# Substitutions in a nanobody against a TetR-type protein

The target is the transcriptional regulator TetR C-terminal Firmicutes type domain-containing protein.

Target sequence: MQNQSFVKNQSVENKLYEILKSLNDYFYENELGNFINRYFILPPEQFKEQLVQLCVESDKEIEKVLLKILSPEADKFISIDLIVASFFCHLDGMFLYMANYSREHYEKRLEEIWQVFWRGIQK

Starting nanobody, numbered sequentially along the chain: QVQLQESGGGLVQAGGSLRLSCAVSGINVEYNSMYWYRQAPGKQRELVAIIAPYDVKWYADSAKGRFTISRDNTKNTVYLQMDNLKPEDTAVYYCNAKRGYSDYWGQGTQVTVSS

Backbone model:
Amino acid sequence: MQNQSFVKNQSVENKLYEILKSLNDYFYENELGNFINRYFILPPEQFKEQLVQLCVESDKEIEKVLLKILSPEADKFISIDLIVASFFCHLDGMFLYMANYSREHYEKRLEEIWQVFWRGIQK
Amino acid sequence: QVQLQESGGGLVQAGGSLRLSCAVSGINVEYNSMYWYRQAPGKQRELVAIIAPYDVKWYADSAKGRFTISRDNTKNTVYLQMDNLKPEDTAVYYCNAKRGYSDYWGQGTQVTVSS
């Protein structure tokens, strides 16, 4: 099996899916949805400045990764600005409610959000 | 009305430099990603560089280390600084903006690099 060949030849679709799934799985498996909701989406005033800055830097790093993945085939996709906005909205939506999902419901919702996202970013 | 106008192309010897400009109206370059493409005769158009909000940048492998994309928000203008030019860089260079599902293109500026 040529694992390095597979990694190098992964499609844009697979790369984006793995990023979306890996981020969501990490927060779901470690039960971090409530933590994110409590401290990052609606930060307590005493930590707000520090947490907002952390989010800005984190968002920039994710955007760099998305840009790197999408740019070689940029003609096939809508604007990078729309893709980035949509990607973060999907993450935030999952983070907001993931603590309430059974494993089966979580997996179903993740796949449903992926299908809409992937279809929506293509020209 | 979105309009893009490139300038700064010309003839230059290999190893030389050029700075391309793209004057933009109808789209604010500070808040929207802007793209440089090029098309050599007989070849498909290829993406060269992107500048996104917060100065996040991407370059094609052929451009890395030689080309620099930048913008001036007060002039609503995007630049492509091209250094150490090679004959392979000869092409028409196009500025591009995307809004929704639409692409907006300038007329292009010719860059010719002689050996």
């Amino acid at each position: 099996m040529q694992n390095q060949s597979f990694v190098k030849n992964q499609s844009v679709e697979n790369k984006l899916y793995e990023i979306l799934k890996s981020l969501n799985d990490y927060f779901y498996e470690n039960e971090l949805g409530n933590f994110i909701n409590r401290y990052f989406i609606l930060p307590p005033e005493q930590f707000k400045e520090q947490l907002v800055q952390l989010c800005v830097e984190s968002d920039k790093e994710i955007e760099k990764v998305l840009l790197k993945i999408l740019s070689p085939e940029a003609d096939k996709f809508i604007s990078i600005d729309l893709i980035v906005a949509s990607f973060f909205c999907h993450l935030d939506g999952m983070f907001l409610y993931m603590a309430n999902y059974s494993r089966e419901h979580y997996e179903k919702r993740l796949e449903e959000i992926w299908q809409v996202f992937w279809r929506g970013i293509q020209k | 009305q979105v309009q893009l106008q490139e300038s700064g192309g010309g003839l230059v010897q290999a190893g030389g430099s050029l700075r391309l400009s793209c004057a933009v109206s109808g789209i604010n370059v500070e808040y929207n990603s802007m793209y440089w493409y090029r098309q050599a005769p007989g070849k498909q158009r290829e993406l060269v560089a992107i500048i996104a909000p917060y100065d996040v940048k991407w370059y094609a492998d052929s451009a890395k280390g030689r080309f620099t994309i930048s913008r001036d928000n007060t002039k609503n203008t995007v630049y492509l600084q091209m250094d150490n030019l090679k004959p392979e860089d000869t092409a028409v260079y196009y500025c591009n903006a995307k809004r929704g599902y639409s692409d907006y293109w300038g007329q292009g500026t010719q860059v010719t690099v002689s050996s």

All structures here are computed rather than measured, so read every effect on binding as a prediction.

## Ser33Asp/Gly100Ile/Asp103Phe

With Ser33Asp/Gly100Ile/Asp103Phe, predicted binding drops sharply. In the starting nanobody, Ser33 hydrogen-bonds to target Asp81, Gly100 grazes target Ile78, Ser79 and Leu82, and Asp103 forms a salt bridge with target Lys123. The candidate has no reliable modeled placement, plausibly in part because it sets an acid beside Asp81 and removes the salt bridge.

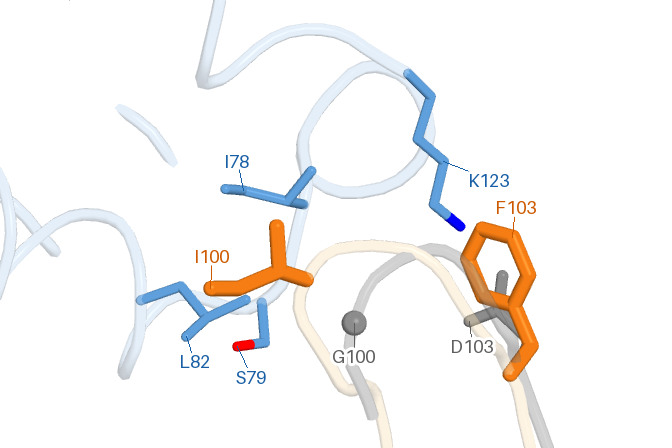
Gly100Ile and Asp103Phe overlaid on the earlier pose, with old side chains gray, new ones orange, and target Ile78, Ser79, Leu82 and Lys123 blue. Here and below, any dashes link polar atoms that lie close in one sampled model; the text goes by what most predictions agree on, which may be fewer bonds.

## Ser33Phe/Val56Glu/Gly100Ser

Calculations indicate that Ser33Phe/Val56Glu/Gly100Ser strongly disfavors complex formation. Phenylalanine lacks the hydroxyl that Ser33 offers target Asp81, while glutamate puts a charge where binder Val56 rests against target Glu63, Lys64 and Leu67. No convincing complex emerges, and any of the three changes could be responsible.

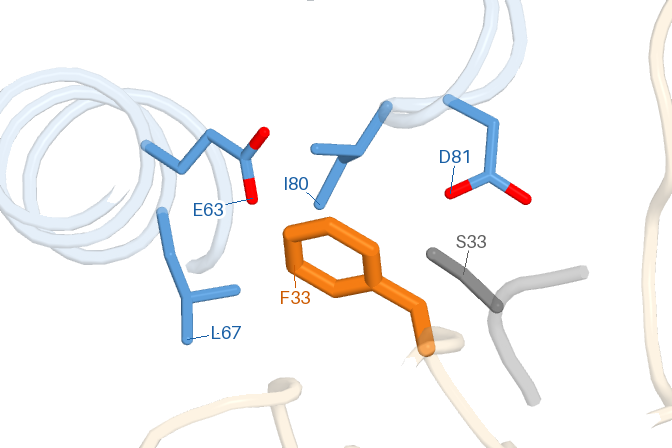
Ser33Phe beside target Glu63, Leu67, Ile80 and Asp81.

## Tyr31His/Ile50Tyr/Tyr101Arg

It would seem that Tyr31His/Ile50Tyr/Tyr101Arg leaves predicted affinity far lower. Binder Tyr31 only brushes target Asp81, but Ile50 lies against target Leu67 and Ser71, and Tyr101 against target Ile78 and Lys123. Extra bulk at 50 or positive charge near Lys123 may be at fault, though the new contacts are unresolved.

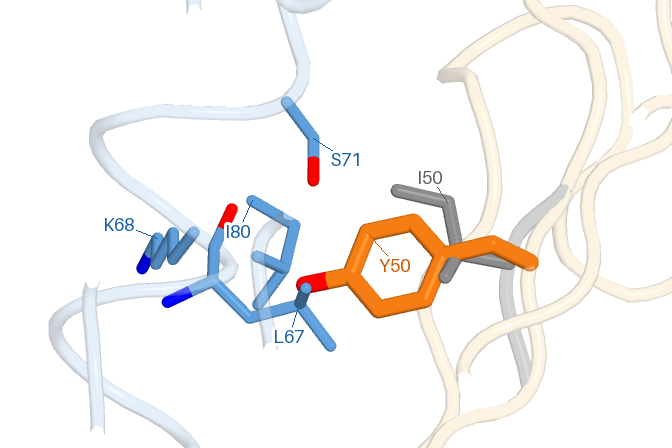
Ile50Tyr overlaid on the earlier pose, near target Leu67, Lys68, Ser71 and Ile80.

## Tyr35Lys/Gly100Leu

Tyr35Lys/Gly100Leu yields a binder expected to grip far less firmly than the starting design, still the best so far. Binder Tyr35 leans on target Ile80 and hydrogen-bonds to its backbone. A flexible, charged lysine is probably a poor substitute, and leucine at 100 may crowd the target. The candidate finds no dependable position.

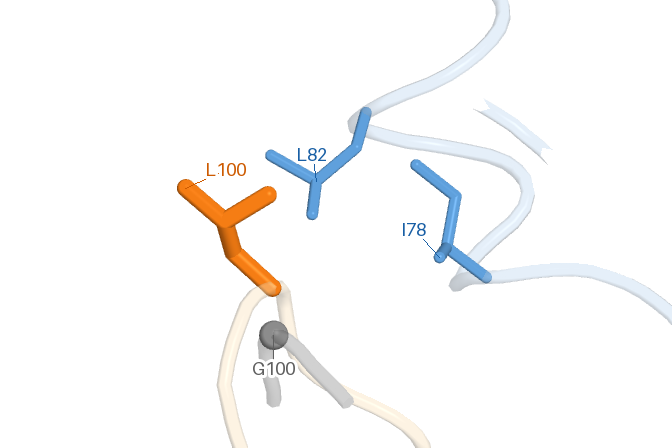
Gly100Leu overlaid on the earlier pose, near target Ile78 and Leu82.

## Tyr31Ile/Lys98His

With Tyr31Ile/Lys98His, modeled binding rises. Binder Lys98 touches target Ser79 but sits close to the like-charged target Lys123. Histidine, usually neutral, keeps the contact and presumably eases the repulsion. Ile31 only skims target Asp81, as tyrosine does, but its share of the gain cannot be separated.

Elsewhere, binder Tyr54, Val56 and Tyr101 gain contacts with target Val56, Lys60 and Leu82, respectively. Binder Tyr37 and Arg45 lose their hydrogen bond and salt bridge to target Asp75, and binder Ile50 leaves target Ser71. Both substitutions are carried forward.

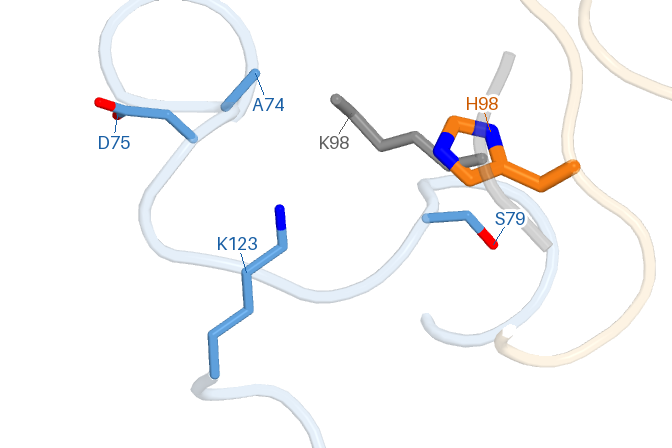
Lys98His among target Ala74, Asp75, Ser79 and Lys123.

## Pro53Tyr

Calculations indicate that Pro53Tyr is roughly neutral toward complex formation. Proline makes only glancing contact with target Glu63 and Asp81. Tyrosine gains a backbone hydrogen bond with Glu63, but an added bond need not bring a net benefit, since polar groups give up water to form it. Proline stays.

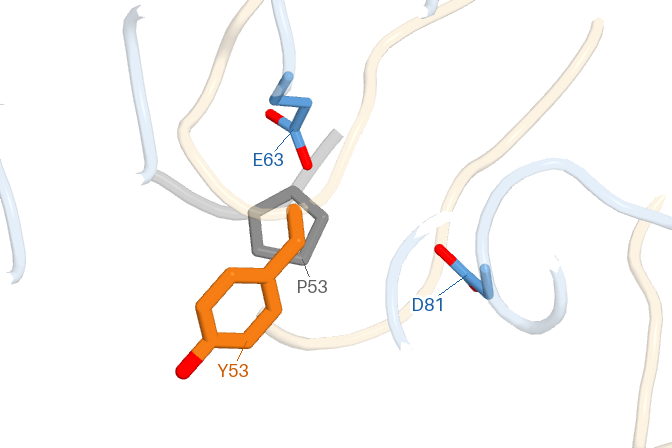
Pro53Tyr beside target Glu63 and Asp81.

## Gly100Ser

Gly100Ser appears to leave computed affinity much lower. Glycine hardly meets target Ser79 and Leu82, so lost contacts do not explain why the candidate lacks a credible bound arrangement. The binder's CDR3 loop may need glycine's unusual backbone freedom, or there may be no room for a side chain.

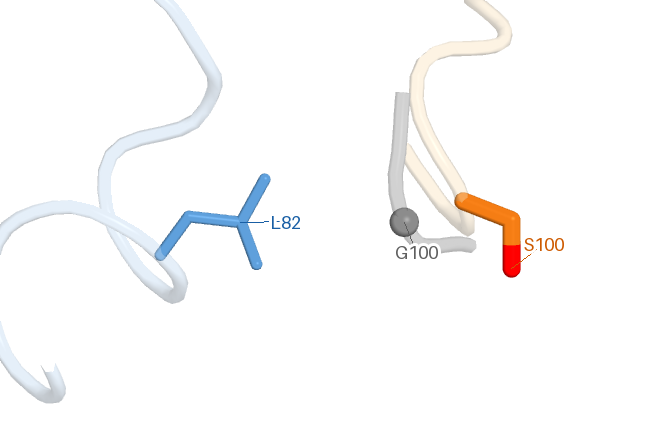
Gly100Ser beside target Leu82.

## Ser33Asp/Tyr54Ala

Ser33Asp/Tyr54Ala yields a binder predicted to hold on far less firmly than the best design so far. Aspartate could repel target Asp81, the hydrogen-bond partner of Ser33, while alanine removes the ring that lies on target Val56 and Lys60. The resulting complex is too uncertain to show new contacts.

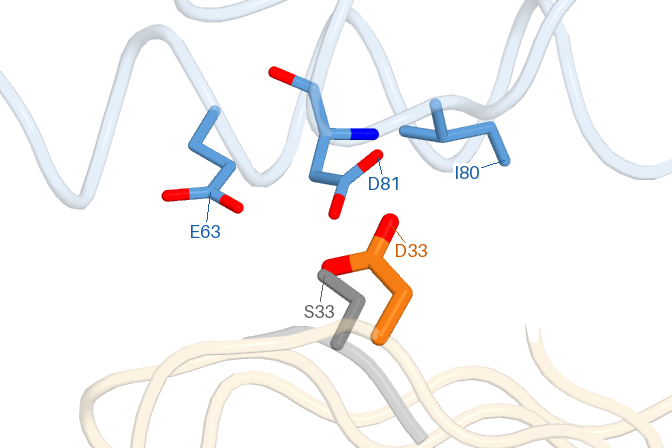
Ser33Asp beside target Glu63, Ile80 and Asp81.

## Asn32Asp/Gly100Lys

With Asn32Asp/Gly100Lys, binding falls steeply in the model. Binder Asn32 lightly touches target Asp81, so an acid there may be repelled. No clear binding geometry remains, although replacing Gly100 could account for that alone, as the serine candidate suggests.

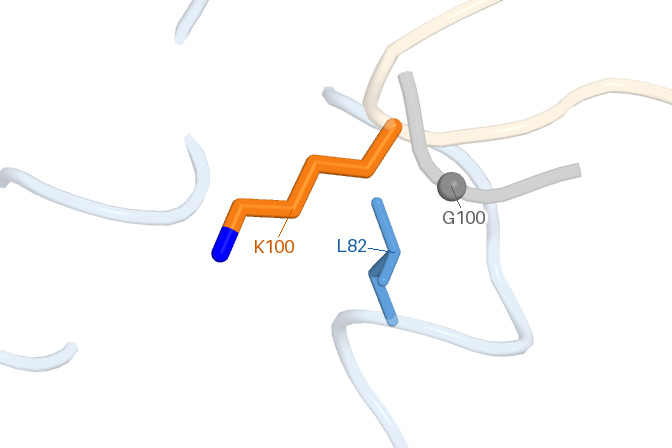
Gly100Lys overlaid on the earlier pose, near target Leu82.

## Ser33Asn/Tyr54Met

By calculation, Ser33Asn/Tyr54Met heavily disfavors the complex. Asparagine may not reproduce serine's hydrogen-bond geometry with target Asp81, and methionine lacks the flat face that Tyr54 presents to target Val56 and Lys60. Both explanations are tentative because the candidate cannot be placed reliably.

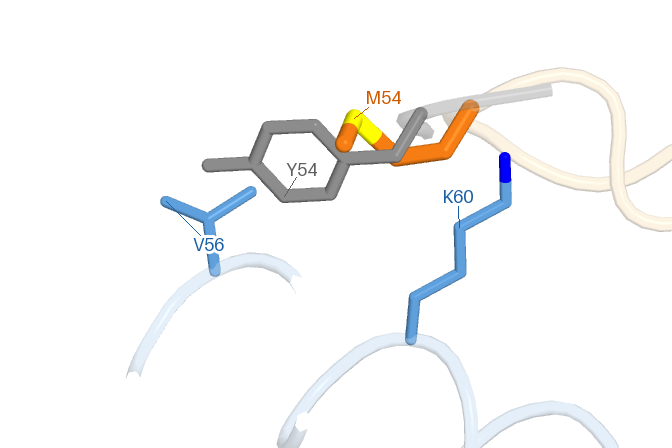
Tyr54Met beside target Val56 and Lys60.

## His98Leu

It would seem that His98Leu leaves predicted affinity far lower. Histidine rests against target Ser79, whereas leucine gives no well-defined complex. Since both lysine and histidine support a modeled interface, this site beside a polar loop residue may need a side chain with some polarity.

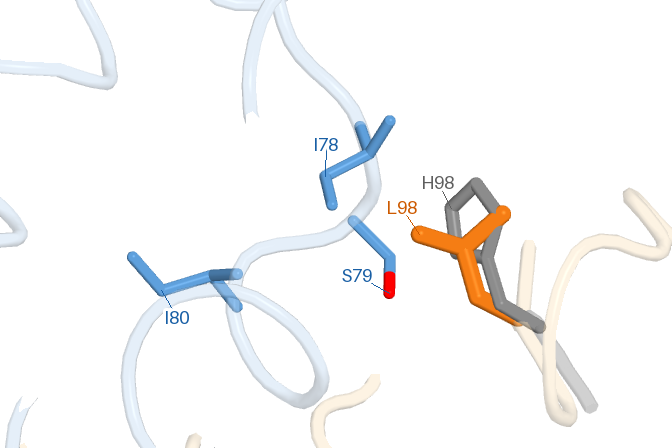
His98Leu overlaid on the earlier pose, near target Ile78, Ser79 and Ile80.

## Ser33Ala/Tyr35Gly/Gly100Leu

Ser33Ala/Tyr35Gly/Gly100Leu produces a much weaker predicted grip. The first two substitutions strip away side-chain groups that hydrogen-bond to target Asp81 and the backbone of target Ile80, and the third replaces the sensitive glycine. Any of these could explain why the nanobody no longer settles on the target.

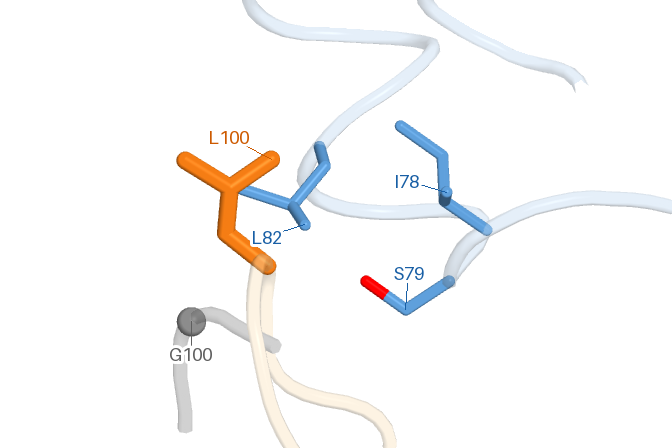
Gly100Leu overlaid on the earlier pose, near target Ile78, Ser79 and Leu82.

## Tyr54Asp

With Tyr54Asp, modeled binding drops sharply. The ring that covers target Val56 and Lys60 gives way to a short acid, and no trustworthy placement survives. Aspartate might in principle pair with Lys60, but lost packing and the nearby target Glu63 probably outweigh that attraction.

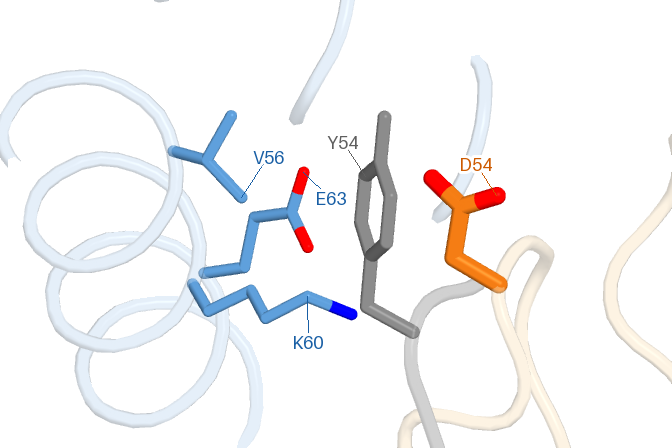
Tyr54Asp beside target Val56, Lys60 and Glu63.

## Tyr54Trp/Gly100Tyr

Calculations indicate that Tyr54Trp/Gly100Tyr strongly disfavors association. Tryptophan could still offer target Val56 and Lys60 an aromatic face, but tyrosine at 100 adds a large ring near target Ser79 and Leu82. With the glycine gone and the complex unresolved, this candidate says little about tryptophan itself.

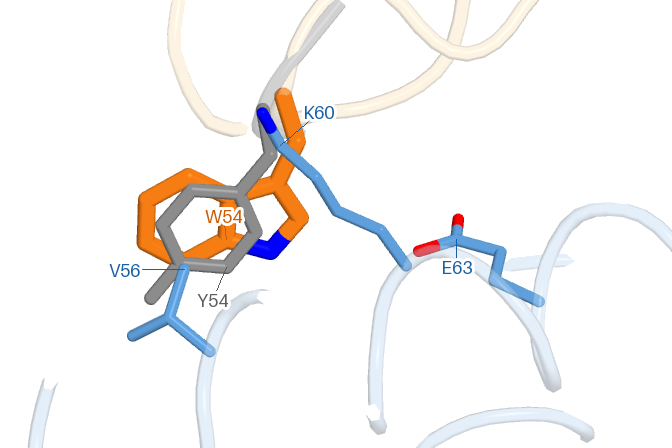
Tyr54Trp beside target Val56, Lys60 and Glu63.

## Tyr35Thr/Tyr54Arg/Tyr101Asp

Tyr35Thr/Tyr54Arg/Tyr101Asp appears to leave computed affinity much lower. Binder Tyr35 bonds to the backbone of target Ile80, Tyr54 covers target Val56 and Lys60, and Tyr101 covers target Ile78 and Leu82. Short or charged replacements likely suit these largely nonpolar surfaces poorly, and no reliable complex results.

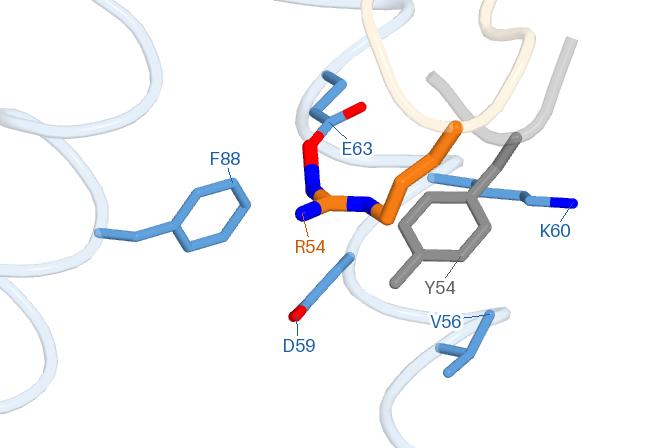
Tyr54Arg among target Val56, Asp59, Lys60, Glu63 and Phe88.

## Tyr35Phe/Gly100Leu

Tyr35Phe/Gly100Leu yields a binder expected to grip far less firmly than the best design so far. Phenylalanine keeps the ring but lacks the hydroxyl that reaches the backbone of target Ile80. The placement becomes uncertain, yet the simultaneous loss of Gly100 hides what that hydroxyl is worth.

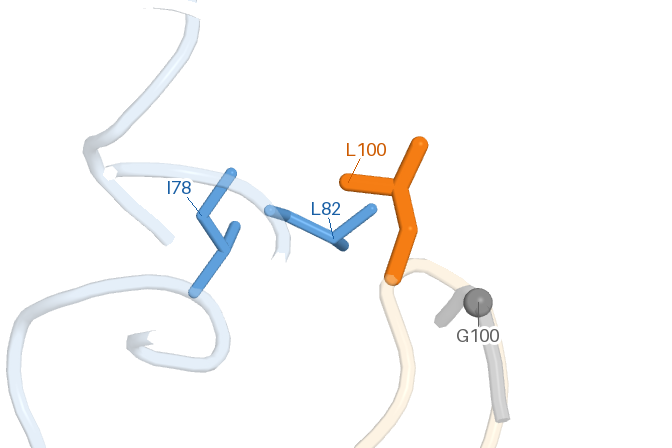
Gly100Leu overlaid on the earlier pose, near target Ile78 and Leu82.

## Pro53Arg

With Pro53Arg, predicted binding rises. Proline skims target Glu63 and Asp81, and arginine here only skims Glu63, so direct contacts explain little. Its positive charge may complement this acidic region. Meanwhile, binder Tyr54 gains contact with target Asp59, and binder Val56 loses its packing against Glu63. Arg53 is carried forward alongside Ile31 and His98.

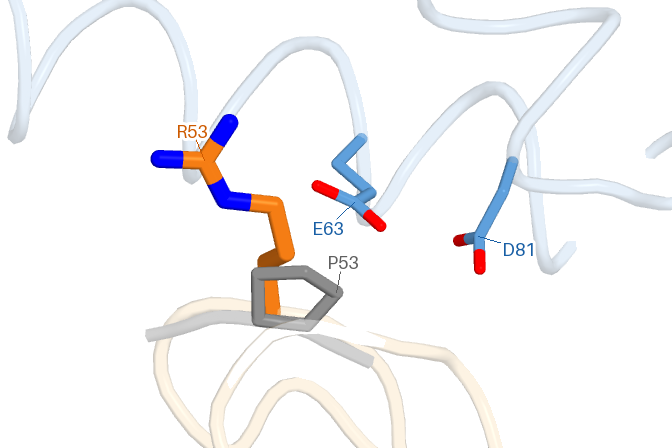
Pro53Arg beside target Glu63 and Asp81.

## Ser33Tyr/Tyr35Pro/Arg53Gln

By calculation, Ser33Tyr/Tyr35Pro/Arg53Gln strongly disfavors complex formation. Proline cannot make the hydrogen bond from Tyr35 to target Ile80 and may distort the binder's strand. Glutamine removes the charge near target Glu63, and tyrosine replaces the serine bonded to target Asp81. No dependable structure emerges, and the three effects cannot be disentangled.

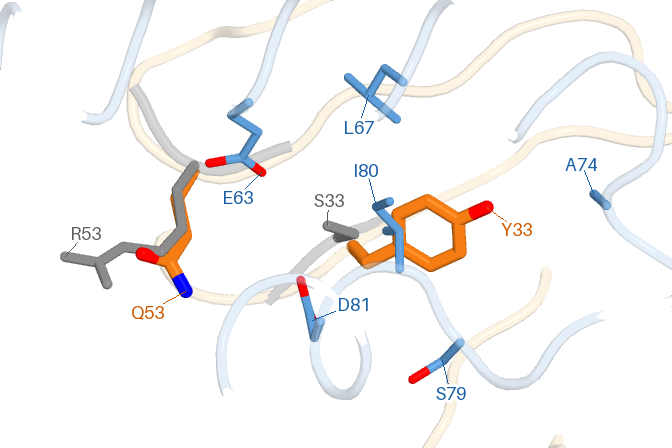
Ser33Tyr and Arg53Gln overlaid on the earlier pose, near target Glu63, Leu67, Ile80 and Asp81.

## Ser33Tyr/Ser102Asp/Asp103Ser

It would seem that Ser33Tyr/Ser102Asp/Asp103Ser leaves predicted affinity higher. Tyr33 gives up serine's hydrogen bonds to target Asp81, bonds to target Glu63 instead, and nestles against target Glu63, Ile80, Asp81 and Val84. Binder Tyr35 switches its hydrogen bond from the Ile80 backbone to Asp81, so that acid keeps a partner.

Binder positions 102 and 103 have no persistent target contact just before or after this change. Tyr33 is therefore the likeliest source of the gain, though it is never tested alone. All three substitutions are kept.

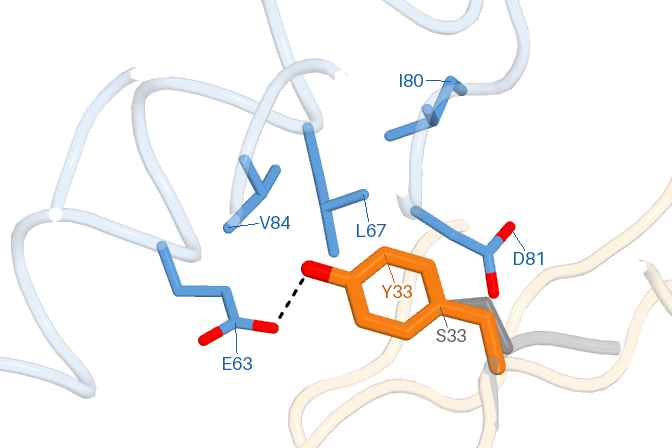
Ser33Tyr among target Glu63, Leu67, Ile80, Asp81 and Val84.

## Tyr31Ile/Ser33Tyr/Pro53Arg/Lys98His/Ser102Asp/Asp103Ser

This combination is the best design overall, with a confidently modeled interface and far better predicted binding than the starting nanobody.

Final sequence: QVQLQESGGGLVQAGGSLRLSCAVSGINVEINYMYWYRQAPGKQRELVAIIARYDVKWYADSAKGRFTISRDNTKNTVYLQMDNLKPEDTAVYYCNAHRGYDSYWGQGTQVTVSS

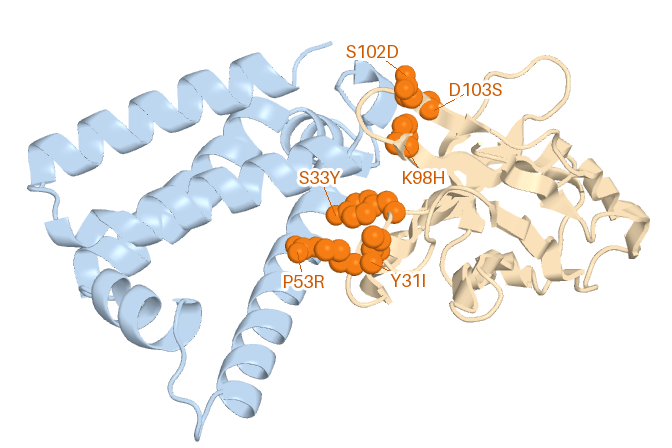
The final complex, with the target pale blue, the binder pale orange, and side chains that differ from the start as orange spheres.

## What this target wants from a binder

The predictions favor hydrogen-bond donors and positive charge facing target Glu63 and Asp81. Binder Tyr33 and Tyr35 each bond to one of these acids while adding ring packing. In the final model, binder Arg53 also forms a salt bridge and a backbone hydrogen bond with Glu63 and touches target Phe88.

Around this center, the favored design uses aromatic and aliphatic side chains. Binder Leu47, Ile50, Tyr54, Val56 and Trp58 line the target from its Val56 to Pro72, while binder Tyr101 covers target Ile78 and Leu82. In CDR3, the predictions favor glycine at 100 and a polar, largely uncharged histidine at 98, against target Ser79 and Asp81.

The clearest things to avoid come from single substitutions: aspartate at binder position 54, leucine at 98, and even a side chain as small as serine at 100. An acid at 33 and replacements of Tyr35 also fare poorly, but only appear in combinations. Such evidence deserves caution, since Ser33Tyr occurs both in a strongly disfavored candidate and in the design with the best predicted binding.